The starting design is a helical minibinder of 69 residues, aimed at a bacterial protein of the gamma carbonic anhydrase family. The binder's third and fourth helices lie against a target helix and neighbouring strands. Every structure and binding effect described here is computed, not measured.

Target: MNQFSINQHQPELADDVYVAPGAMVMGKVRMAEKSSLWFNSVLRGDNEMITLGEETNFQDLSMGHTDPGFPLTIGNRVTVGHNCILHGCSIEDDCLIGMGSIIMNGCRIGRGSIIGAGSILLENQEIPPFSLVVGSPGQVKKTYDEKIIEKIRISSSVYTARAAKFLQELERI

Starting design: GDEEEAVLGMSDEEFKRLVERVAKLIARYSDEFVELFKKYKDDREEVFDVMVVFANFHPEARPELFSLL

Co-folded model of the target and the binder:
Amino acid sequence: MNQFSINQHQPELADDVYVAPGAMVMGKVRMAEKSSLWFNSVLRGDNEMITLGEETNFQDLSMGHTDPGFPLTIGNRVTVGHNCILHGCSIEDDCLIGMGSIIMNGCRIGRGSIIGAGSILLENQEIPPFSLVVGSPGQVKKTYDEKIIEKIRISSSVYTARAAKFLQELERI
Amino acid sequence: GDEEEAVLGMSDEEFKRLVERVAKLIARYSDEFVELFKKYKDDREEVFDVMVVFANFHPEARPELFSLL
């Protein structure tokens, strides 16, 4: 049992969403088709809305939360790597959030951007589309050509296929 | 950065060897990234961009991958 309601708000997950063992989803959370939550991840929707778009994967040990005025909106075909903290931010389509990243309230991550592993984006940072962001505090180091999206989509495509496989084949022992 | 400048600045012979080594490394992890890499293998900037994306997807490979530079 991985889903919980609070104050009459319950998660709204598309039929083909994968929620791995140990993942927890509660409250104001919406997950679109073919999105996935991996082992021991958390989406805590006890404040503002949390939205994950189609084919988005939210990997092991990552957590999403919000503050008043700061919903968490994650677009389509986004990869959120292992052990990330996404708090009250907006991530547009086709982004790759490197493992161990922390993204604070009010950040906006433009389409086709890559946040390098272990980066920390402070409150209200606005990242243009097609950016590479690295560091603590995160800074834009490079702007990509739009072809970067095809490269990023390999990650979401692999995880979409893996989620479909796990939905059918993962067995308790 | 310094890693990208290394790829852009190496000789054609060095670049061909890099491409062979990167392809071999990627093949240990993902058929999909191999197919993507083959599409872009003749373009230095694109090869580096594939390396960056691959390393974010497979961070355990990052030390070996960038040691090839």

The binder's F33, L36, V50, V53 and F57 line the target helix between E150 and Y159, while its N56 and P59 rest on target L96 and M99. Salt bridges join binder E4, E46 and D49 to target lysines, and binder K39 to target E150. Each candidate makes substitutions in the parent sequence, the best binder design so far.

## Candidate 1: K39H+D49N

Binder K39 pairs with target E150, while D49 pairs with target K142 and lies against Y144 and K151. K39H+D49N is predicted to leave the binder holding the target far less tightly. No reliable bound arrangement emerges. Losing the charges behind those salt bridges is a likely cause, though the substitutions cannot be judged separately.

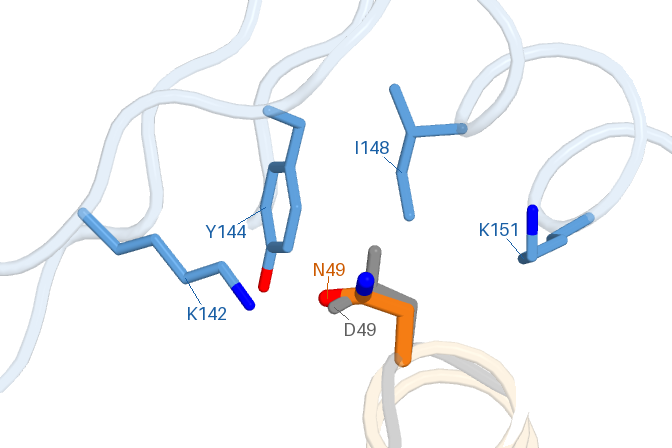
D49N is overlaid on the parent's pose near target K142, Y144 and K151, with the old side chain gray, the new one orange and target residues blue. Only one of the repeated predictions is pictured each time, with dashes for its possible hydrogen bonds; a bond that most other predictions lack is treated as absent in the text.

## Candidate 2: E3P+N56V

Binder E3 has no lasting target contact, and N56, in helix 4, touches target L96. Built from the parent sequence, this variant is predicted to be the stronger binder. P3 makes no steady contact, but V56 reaches both L96 and I114. Valine plausibly suits these nonpolar strand residues better than a polar amide, although it is not tested alone. Both substitutions carry forward.

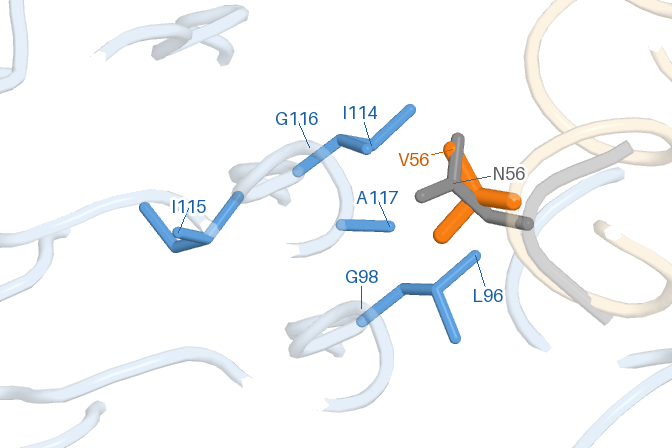
N56V is shown with target L96, G98, I114 and I115.

## Candidate 3: D49W+V53W

In helix 4, D49 bridges to target K142, and V53 sits against target I148 and K151. The D49W+V53W variant is expected to bind much worse. Its position on the target becomes uncertain, perhaps because the tryptophans crowd the interface while a charge is lost.

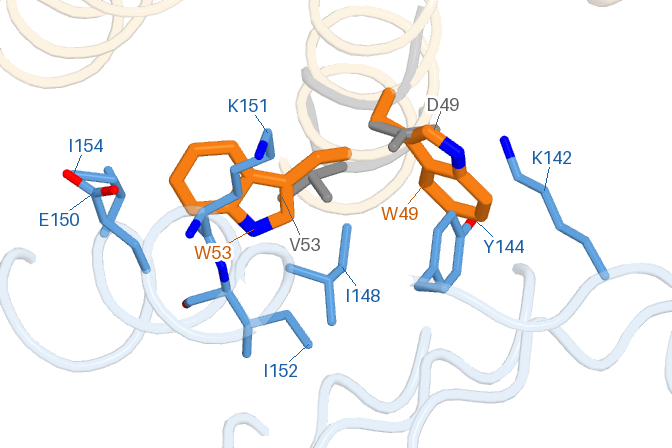
D49W+V53W is overlaid on the parent's pose near target K142, Y144, I148 and K151.

## Candidate 4: D49W

Here only D49 changes, the binder residue that meets target K142, Y144 and K151. In the prediction, D49W leaves the binder far more weakly bound, with no dependable placement. This substitution is therefore damaging even without V53W, presumably because a bulky neutral ring cannot replace a small acid between lysines.

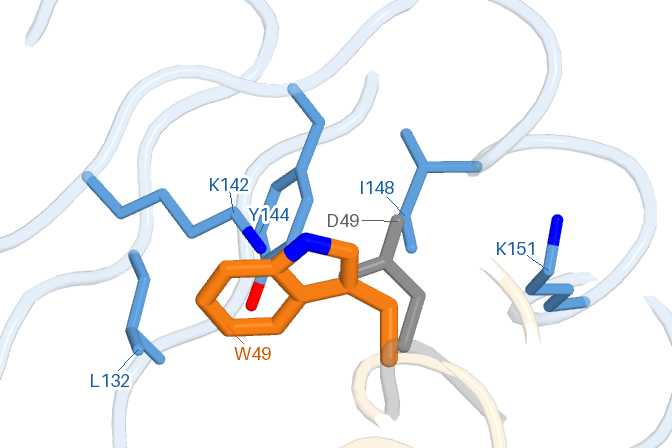
D49W is overlaid on the parent's pose among target L132, K142, Y144 and K151.

## Candidate 5: E4Q+D49L

Binder E4, in helix 1, and D49 both form salt bridges with target K142. Compared with the parent sequence, this variant is expected to be much the weaker binder. It finds no clear seat on the target. Both acids are neutralized, and the poor showing of every candidate lacking D49 suggests that its charge matters.

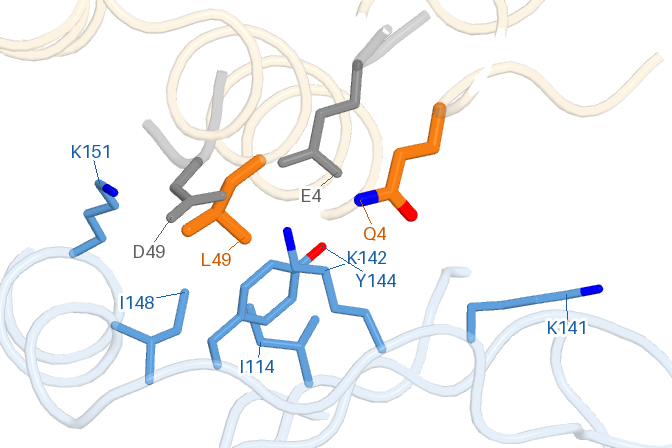
E4Q+D49L is shown with target K141, K142, Y144 and K151.

## Candidate 6: F57A

F57, in binder helix 4, lays its ring against target S155, V158 and Y159. The F57A variant is predicted to bind better. A57 only grazes target L96 and S155, and binder E4 and K39 lose their packing against K142 and E150. The contacts do not explain the gain, though the large ring may have fitted awkwardly. F57A joins the parent sequence.

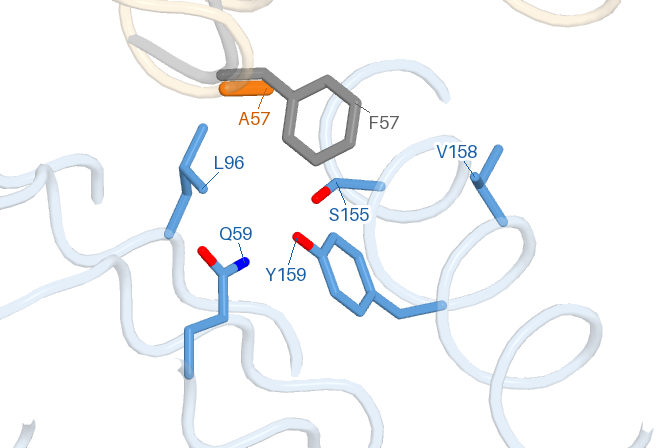
F57A is shown with target L96, S155, V158 and Y159.

## Candidate 7: E46S+V56G

Binder E46, in helix 4, pairs with target K147 and K151 near the like-charged D145, while V56 covers target L96 and I114. As modelled, E46S+V56G loosens binding greatly. S46 hardly reaches K151, and G56 just brushes target Q59, T79 and L96. New contacts elsewhere, including a salt bridge from binder D2 to target K141, apparently cannot offset the lost charge and packing. Glycine may also destabilize the helix.

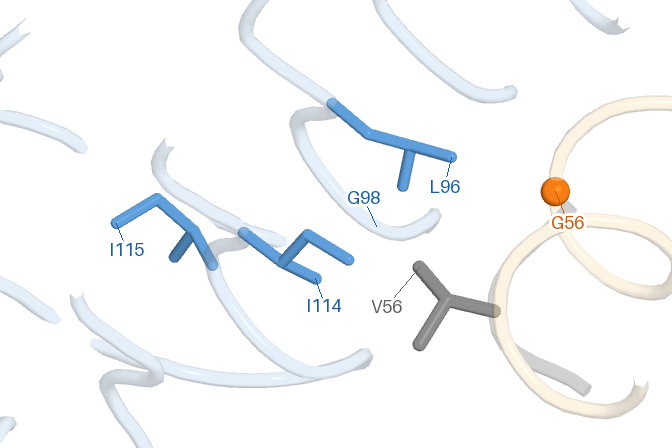
V56G is shown with target L96, G98, I114 and I115.

## Candidate 8: L36A+V53I

L36, in binder helix 3, rests on target E150 and K151, and V53 on I148 and K151. This variant is modelled as a far weaker binder than the parent sequence. A36 touches target I154 instead, I53 spreads across L96, I114, K151 and I152, and binder E46 loses its bridge to K147. Shrinking one side chain while enlarging another may shift the helices unfavorably.

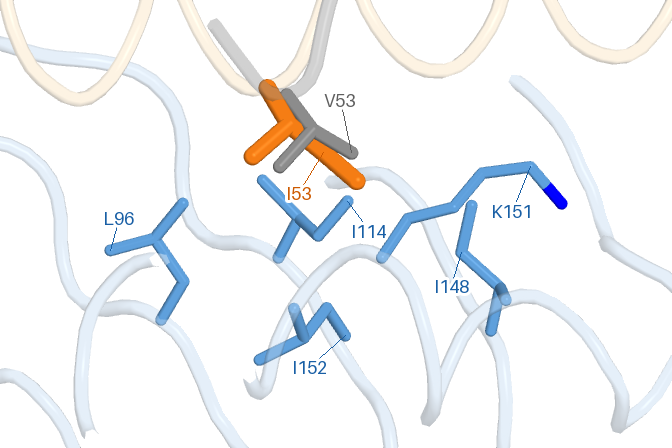
V53I is shown with target L96, I114, I148, K151 and I152.

## Candidate 9: E4K+E32D

Binder E4 pairs with target K142, and E32, in helix 3, leans on target I154 and V158. The E4K+E32D variant is computed to bind worse. K4 puts a positive charge beside K142, and the shorter D32 keeps only I154. Repulsion, reduced reach or both could be responsible.

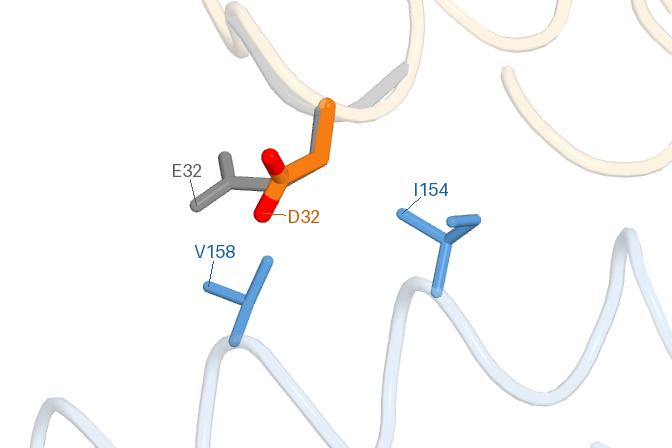
E32D is shown with target I154 and V158.

## Candidate 10: K24R+V34A

Neither K24, in binder helix 2, nor V34, in helix 3, steadily touches the target. K24R+V34A is predicted to leave the binder more tightly bound. The new residues also stay off the interface. Elsewhere, binder E4 and K39 regain their packing against target K142 and E150, while E32 leaves I154. Any benefit seems indirect, perhaps through alanine's preference for helices. Both substitutions are kept.

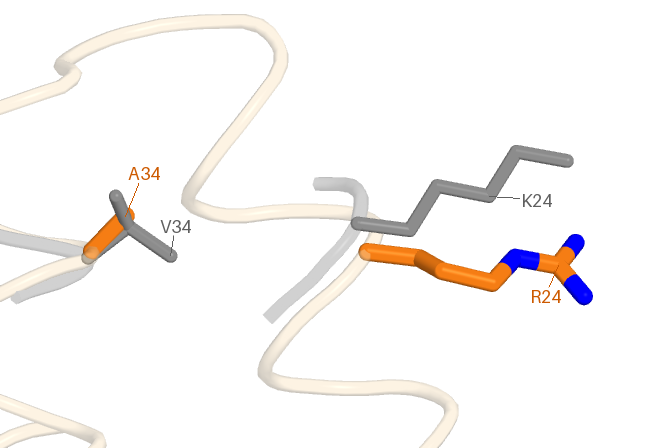
K24R+V34A is shown, with no target residue near enough to draw.

## Candidate 11: S11G+S67G

Binder S11, in a loop, and S67, in helix 5, have no regular target partners. Set against the parent sequence, this variant is computed to be neither stronger nor weaker. The glycines gain no partners, and binder E4 loses its packing on target K142. These serines seem to matter little, and the parent sequence stands.

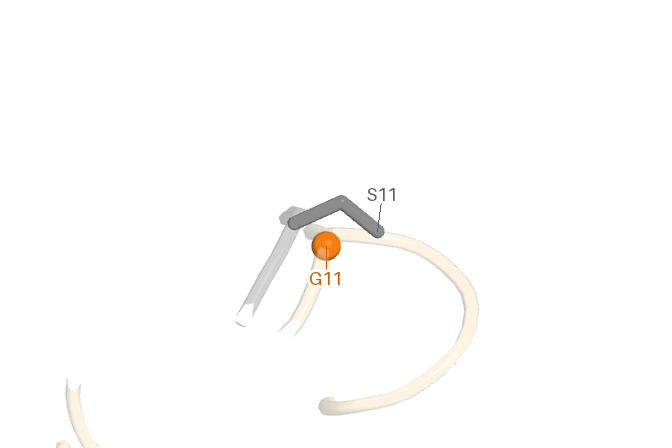
S11G is shown, with no target residue within drawing range.

## Candidate 12: R44P+V47A

R44 and V47 belong to binder helix 4 but make no persistent target contact. The R44P+V47A variant is expected to bind about equally well. Neither replacement engages the target. Binder V53 gains target I152 while E4, K39 and Y40 lose some packing, apparently with little net effect. The pair is not kept.

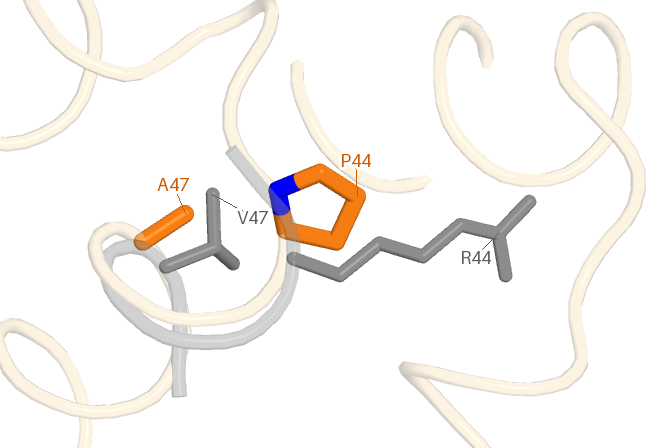
R44P+V47A is shown, with no target residue close enough to appear.

## Candidate 13: E4D+E46L

Binder E4 bridges to target K142, and E46 to K147 and K151. In the prediction, E4D+E46L leaves the binder gripping far less tightly. It cannot be placed reliably. Leucine cannot pair with lysines, and this echo of candidate 7 suggests that E46 matters, although it is never changed alone.

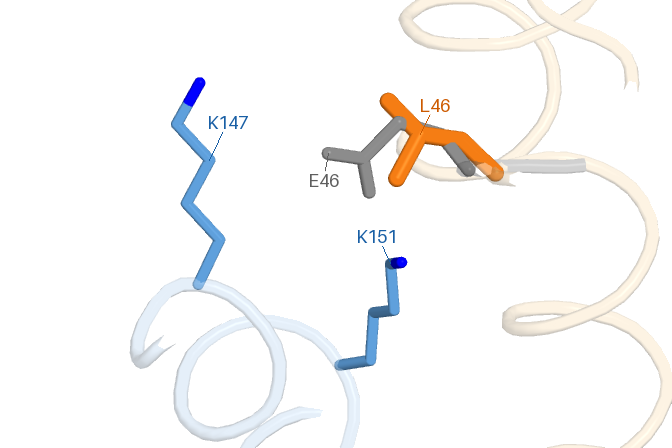
E46L is shown with target K147 and K151.

## Candidate 14: R44P

Binder R44, which has no steady target partner, now changes alone. The resulting variant is predicted to be about as strong a binder as the parent sequence. P44 likewise stays clear of the target, and proline may be tolerated because it falls early in the helix. It is not adopted.

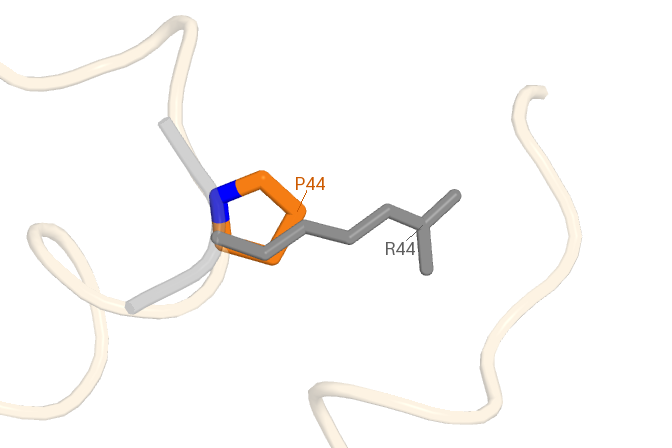
R44P is shown, with no target residue near enough to include.

## Candidate 15: E4N+F48W

Binder E4 packs and pairs with target K142, which F48, in helix 4, only skims. The E4N+F48W variant is predicted to bind worse. N4 and W48 each make only glancing contact with K142. The lost salt bridge is a plausible cause, though the larger ring may contribute.

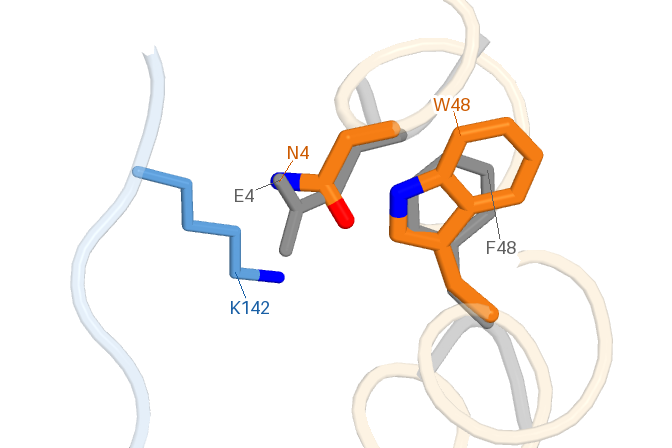
E4N+F48W is shown with target K142.

## What this target wants

The best design is candidate 10, which carries E3P+K24R+V34A+N56V+F57A. It has a confidently modelled interface and is predicted to bind far better than the starting design.

Final design: GDPEEAVLGMSDEEFKRLVERVARLIARYSDEFAELFKKYKDDREEVFDVMVVFAVAHPEARPELFSLL

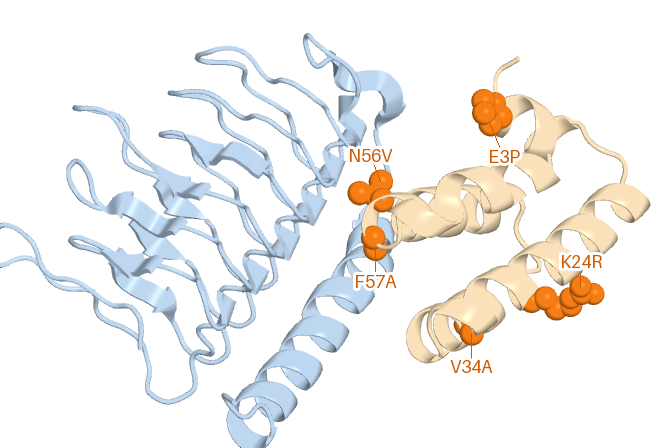
The final complex shows the target in pale blue and the binder in pale orange, with side chains that differ from the start as orange spheres.

The predictions favor acids facing the target's lysines: binder D49 and E4 toward K142, and E46 toward K147 and K151. The evidence is firmest for D49. Along the target helix, the best design retains nonpolar F33, L36, V50 and V53 against target I148, K151 and I154, with binder K39 and Y40 bonding to E150 and E32 reaching V158. Nearby, the predictions favor a compact nonpolar residue at binder position 56, over target L96 and I114, and alanine rather than phenylalanine at 57, while P59 stays on target M99.

They disfavor candidates that neutralize or reverse the lysine-facing acids, put tryptophan at 49, or trim L36 or V56, although most of that evidence comes from paired substitutions.